The binder covers a surface of Immunity protein 26, from Bacteroidales, where an exposed loop offers backbone hydrogen bonds amid aromatic and aliphatic side chains, with a charged helix at one edge. The binder itself is a 72-residue minibinder. All structures and binding outcomes described here are computational predictions rather than measurements.

Target sequence: MKEQDNKNLEIKTPKRQQMTSGAILEIPINNEYYTYAQILYKSQCAFFDFKSLSPIKDITILADLPVLFITNIYKEVVTKGVWQKVGKLPIRDEFKNPPMQYIYHDYSGKFECYNPMTGEIFPIEKEQAVGLERAAVWDAHHIVDRIYDYYNGTPCKWLKQHYELFKEES

Starting binder sequence: MLRIEIIEDPENNATHVRVTAVDGEVYLYRFDGDMPPVVEFKLETDEGPRQGITFAEFRLIMDALIREARAQ

In the starting complex, binder Arg50 and Gly52 pair through their backbones with Val137 and Ala135 of the target loop. Binder Met35, Pro36 and Pro49 meet the surrounding side chains, while binder Asn12, Arg30, Asp32 and Asp34 engage the helix bearing target Lys75 and Glu76. Each mutant is compared with the parent sequence, meaning the best design at that point.

## Mutant 1: M35R

M35R is predicted to bind far more weakly. The binder's loop methionine lies against target Tyr74 and Val137, and with arginine the binder cannot be placed reliably. A charged group is probably costly in this nonpolar setting.

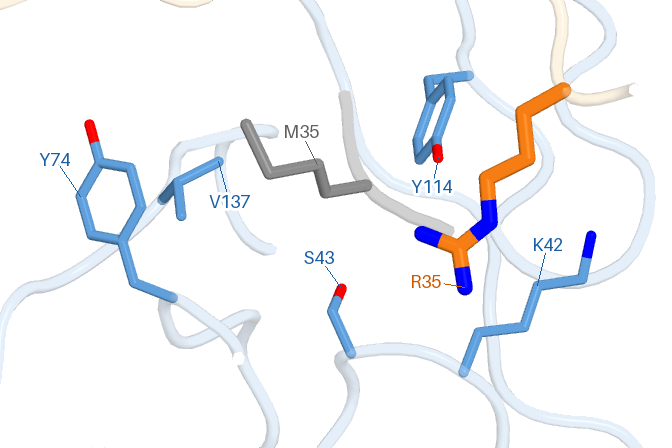
M35R laid onto the parent pose, with the old side chain gray, the new one orange, and target residues including Tyr74 and Val137 blue. Dashes in these pictures mark polar contacts in a single prediction; some don't hold up in repeat predictions, and the text doesn't count them.

## Mutant 2: D34P/L60F

The pair D34P/L60F ranks far worse. Binder Asp34, in a loop, touches target Lys42, makes backbone hydrogen bonds with Ser43 and forms a salt bridge with Lys75. The binder's helical Leu60 has no stable contact. Proline removes both a charge and a backbone NH, but the pose is uncertain and neither replacement is tested alone.

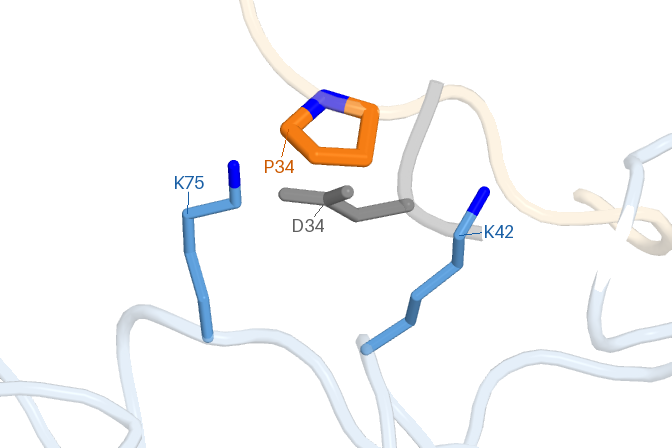
D34P laid onto the parent pose, beside target Lys42 and Lys75.

## Mutant 3: P49F

P49F is predicted to be strongly deleterious. Binder Pro49 nestles against target Trp138, His142 and Trp158, whereas the mutant yields no dependable complex. Phenylalanine is also nonpolar, so proline's compact shape or its restraint of the loop may be what counts.

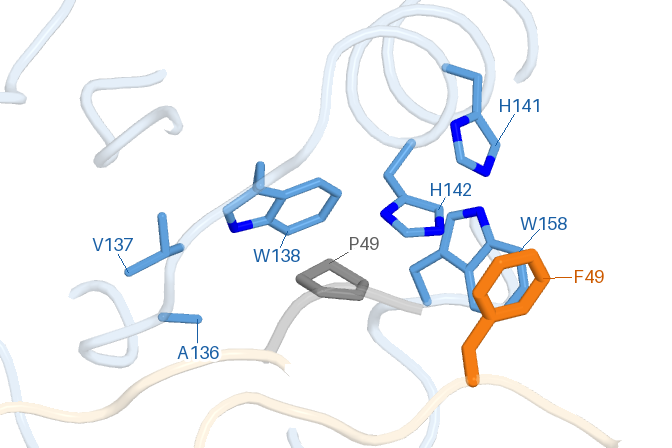
P49F overlaid on the parent pose, with target Trp138, His142 and Trp158.

## Mutant 4: D34Y

With D34Y, the design is predicted to bind much more weakly. Tyrosine keeps the backbone bonds to target Ser43 and touches Lys42 and Lys75, but cannot form the salt bridge. Binder Pro36 also loses contact with target Asn72 and Ala135. A negative charge appears to suit these lysines better than an aromatic ring.

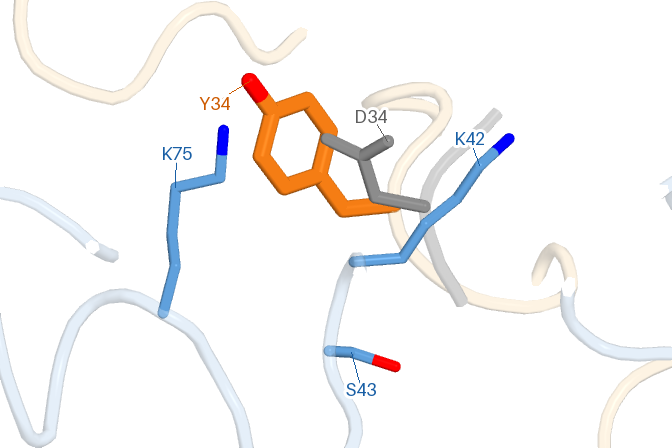
D34Y with target Lys42, Ser43 and Lys75.

## Mutant 5: P49N

P49N ranks far below the parent sequence. No trustworthy pose emerges to show what replaces proline's contacts with target Trp138, His142 and Trp158. Asparagine is much smaller than phenylalanine, so excess bulk alone is unlikely to explain both results.

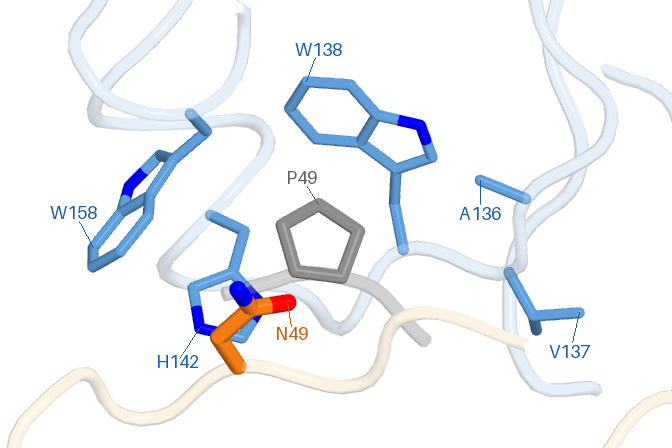
P49N laid onto the parent pose, near target Trp138, His142 and Trp158.

## Mutant 6: N12W

The replacement N12W is predicted to be deleterious. Like asparagine in this binder loop, tryptophan makes hydrogen bonds with target Lys75 and Glu76, and it adds packing against Lys75. However, binder Arg30 now lies near that positively charged lysine, and binder Asp34 leaves target Lys42. These shifts may outweigh the added surface.

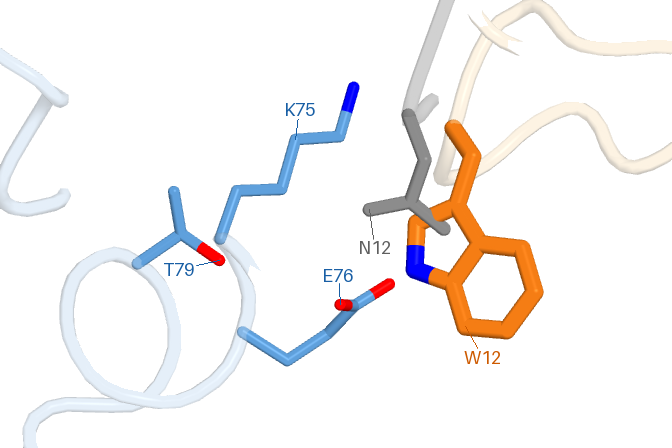
N12W with target Lys75, Glu76 and Thr79.

## Mutant 7: R30P/P36I

R30P/P36I is predicted to bind far more weakly. Binder Arg30, on the third strand, rests on target Tyr74 and forms a salt bridge with Glu76, while binder Pro36 contacts target Asn72, Tyr114, Ala135 and Val137. The mutant's placement is unresolved. Proline could disrupt the strand as it removes the salt bridge, or isoleucine could fit poorly.

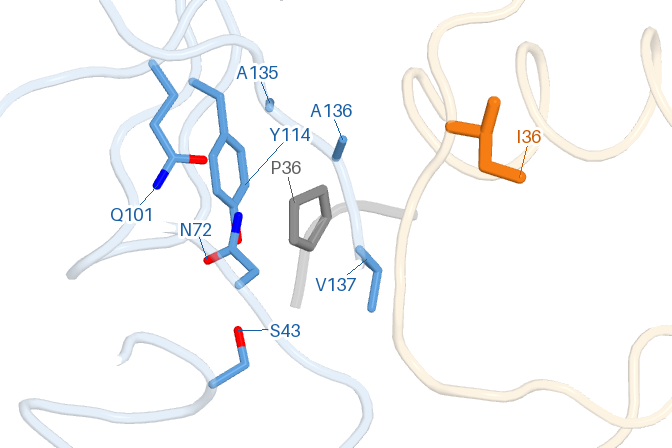
P36I overlaid on the parent pose, among target Asn72, Tyr114, Ala135 and Val137.

## Mutant 8: R50M

R50M is predicted to be neutral and is not retained. Methionine preserves this loop position's backbone bond to target Val137 and adds contact with Tyr74. Meanwhile, binder Met35 loses that tyrosine and binder Asp34 loses its bonds to target Ser43, so gains and losses may cancel.

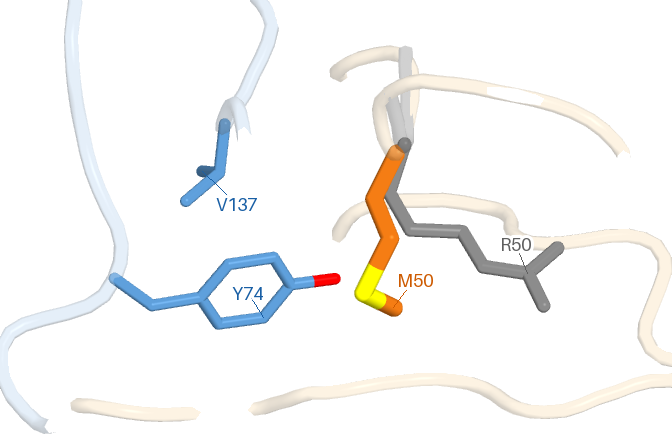
R50M with target Tyr74 and Val137.

## Mutant 9: D32W

The D32W mutant ranks worse. On the binder's third strand, it trades a salt bridge with target Lys75 for packing against Tyr74 and Val137. Binder Asn12 and Asp34 also lose backbone bonds to target Lys75 and Ser43, respectively. The nonpolar contact apparently does not repay these polar losses.

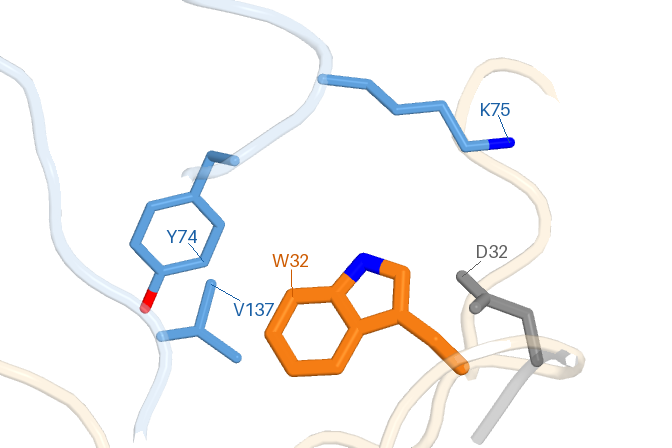
D32W with target Tyr74, Lys75 and Val137.

## Mutant 10: M35Q

M35Q is predicted to be highly deleterious. Methionine's contacts with target Tyr74 and Val137 give way to an uncertain pose. Glutamine is similar in size but polar, which, together with the arginine result, suggests that this site favors hydrophobic character.

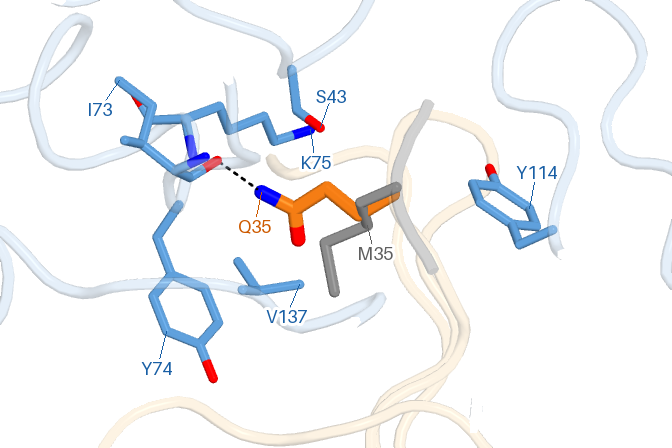
M35Q near target Tyr74, Tyr114 and Val137.

## Mutant 11: Q51W

Q51W ranks much worse. Binder Gln51, on the fifth strand, lies along target Arg134 and hydrogen bonds to it. Tryptophan gives no reliable arrangement; it may lose that bond or crowd the neighboring backbone pairing.

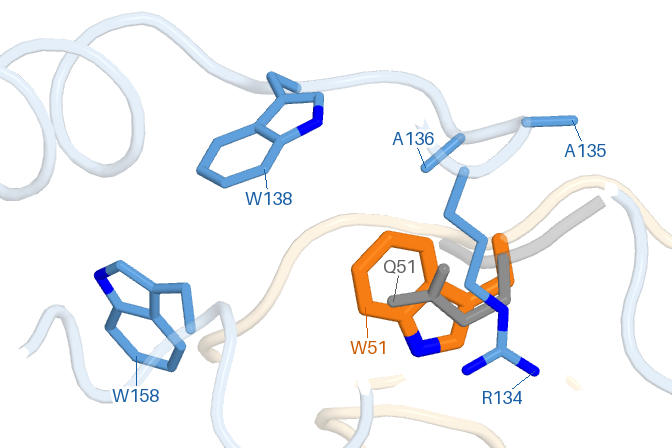
Q51W near target Arg134, Trp138 and Trp158.

## Mutant 12: D34P/P36L

The double mutant D34P/P36L is predicted to bind much more weakly. One binder loop loses both the aspartate paired with target Lys75 and the proline seated against target Tyr114 and Val137. Moving a proline may reshape this loop, but no convincing complex is available, and the two effects cannot be separated.

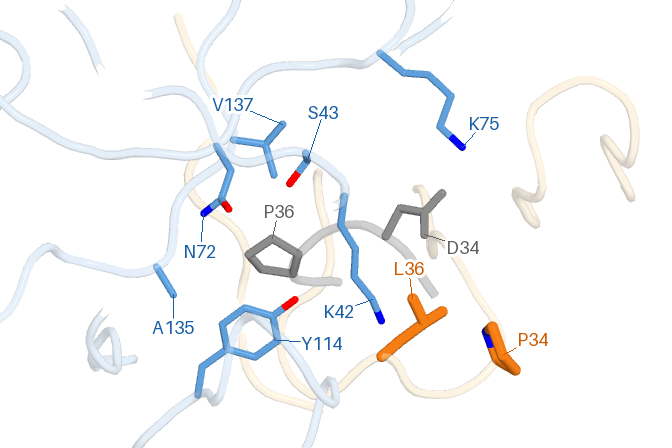
D34P/P36L laid onto the parent pose, with target Ser43, Lys75, Tyr114 and Val137.

## Mutant 13: N12H/L60E

Together, N12H/L60E are predicted to be deleterious. Histidine keeps asparagine's hydrogen bonds with target Lys75 and Glu76 and adds packing on Lys75. Binder position 60 makes no lasting contact as either leucine or glutamate. The contacts do not explain the decline.

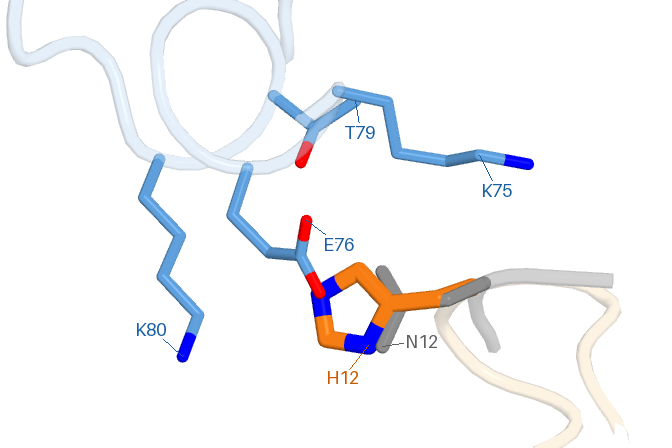
N12H with target Lys75, Glu76, Thr79 and Lys80.

## Mutant 14: P49T

P49T ranks far worse than the parent sequence. Threonine is close to proline in size, yet the binder has no well-defined position against target Trp138, His142 and Trp158. Large losses with three different replacements point to a preference for the proline ring itself.

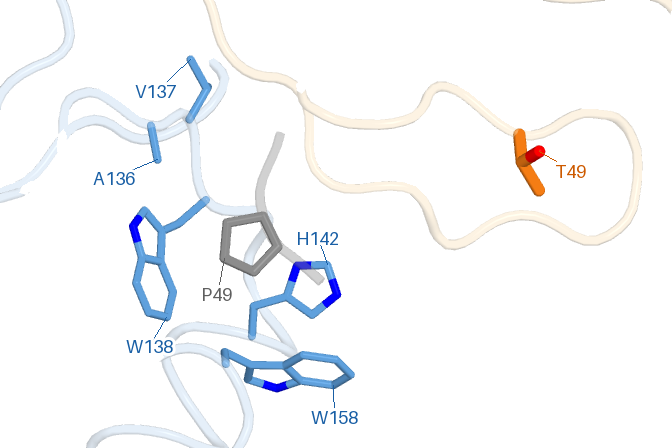
P49T overlaid on the parent pose, beside target Trp138, His142 and Trp158.

## Mutant 15: R50V

R50V is predicted to bind more weakly. The backbone bond to target Val137 persists, so the contacts offer no direct explanation. Unlike arginine and methionine, valine is short and branched near the backbone, which may suit this binder loop less well.

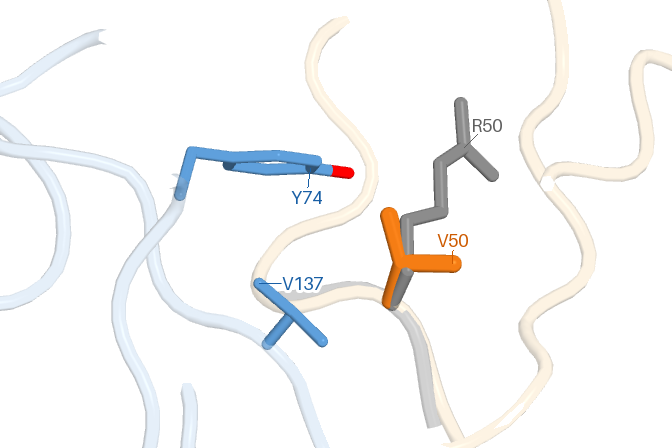
R50V with target Tyr74 and Val137.

## Mutant 16: I61E

The I61E mutant ranks worse. Neither residue at this position in the binder's helix contacts the target consistently, leaving the result unexplained by the interface. A new charge might disturb the binder's own packing.

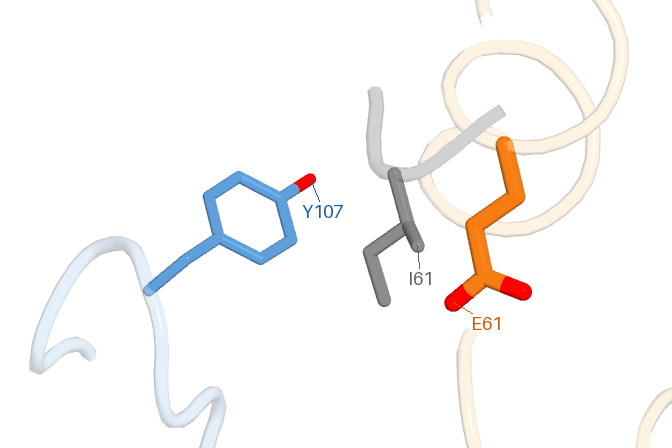
I61E with target Tyr107.

## Mutant 17: E11L/R50F

E11L/R50F is predicted to bind far more tightly and becomes the parent sequence. Binder loop position 11 only grazes target Arg16, before and after. Binder Phe50 keeps the backbone bond to target Val137 and adds packing against Tyr74. Elsewhere, binder Met35 reaches target Asn72 and binder Pro36 gains a backbone hydrogen bond to target Tyr114, although the binder loses its Asp32 salt bridge and the Asp34 bonds to target Ser43.

Aromatic packing is a plausible contributor, since methionine reaches the same tyrosine without benefit. Neither replacement is isolated, however, so the gain belongs to the pair.

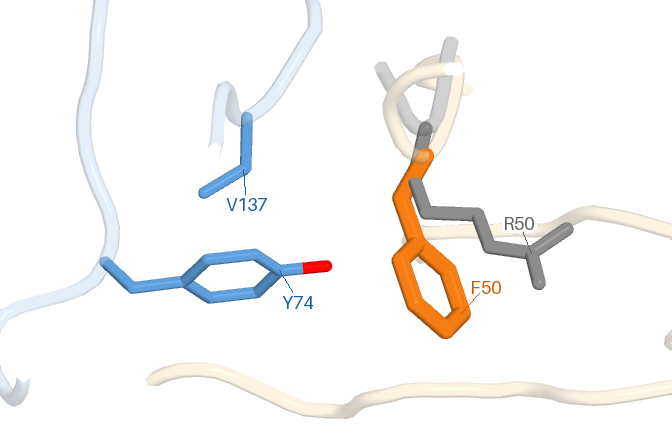
R50F with target Tyr74 and Val137.

## Mutant 18: G52Y

Added to E11L/R50F, G52Y is predicted to be beneficial and is carried forward. Glycine on the binder's fifth strand offers only a backbone bond to target Ala135. Tyrosine keeps it and lies against target Tyr114, Ala135, Ala136 and Val137, probably covering nonpolar surface that glycine cannot reach. Binder Ile53 gains contact with target His105, and hydrogen bonds from binder Asn12 and Glu40 to target Glu76 and Tyr74 reappear, while binder Asp34 loses its packing contacts.

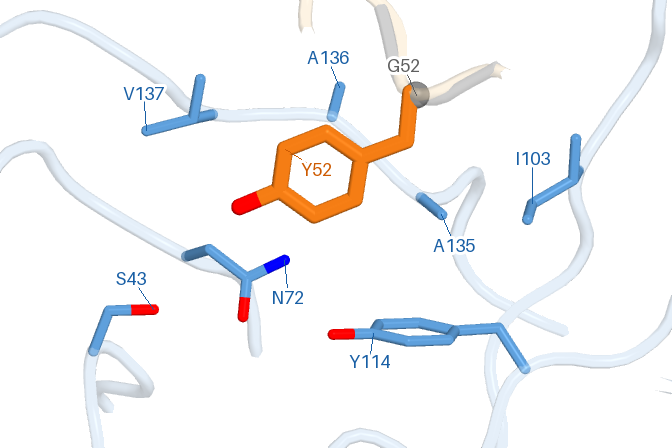
G52Y among target Tyr114, Ala135, Ala136 and Val137.

## The resulting interface

The best design is E11L/R50F/G52Y, which has a confidently modelled interface and is predicted to bind far more tightly than the start.

Final binder sequence: MLRIEIIEDPLNNATHVRVTAVDGEVYLYRFDGDMPPVVEFKLETDEGPFQYITFAEFRLIMDALIREARAQ

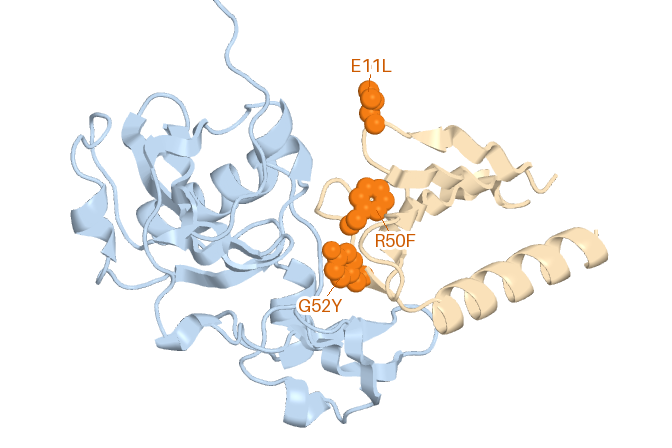
The final complex, with the target pale blue, the binder pale orange and the E11L/R50F/G52Y side chains as orange spheres.

The predictions favor a binder whose positions 50 and 52 pair through the backbone with target Val137 and Ala135. In this segment they favor proline at 49 against target Trp138, His142 and Trp158, glutamine at 51 for target Arg134, and tyrosine at 52 against target Tyr114 and the loop. Phenylalanine at 50 is favored together with leucine at 11, although its contact with target Tyr74 does not persist in the final complex.

At the charged edge, the preference is for complementary polar groups: binder Asp34 for target Lys75, and binder Arg30 and Asn12 for target Glu76. On another flank, the binder's final helix meets target Tyr107 through Glu57, Leu60, Ile61 and Ala64.

The predictions disfavor replacing binder Pro49, putting tryptophan at 12 or 51, exchanging the aspartates at 32 or 34 for aromatics, and placing polar residues at 35, valine at 50 or glutamate at 61. Prolines at 30 or 34 are also suspect, though tested only in pairs. These losses all arise in the starting design, and binder Asp32, Met35 and Pro36 are not among the final contacts. Overall, added bulk appears most useful where it extends nonpolar contact while preserving the backbone pairing with the target loop.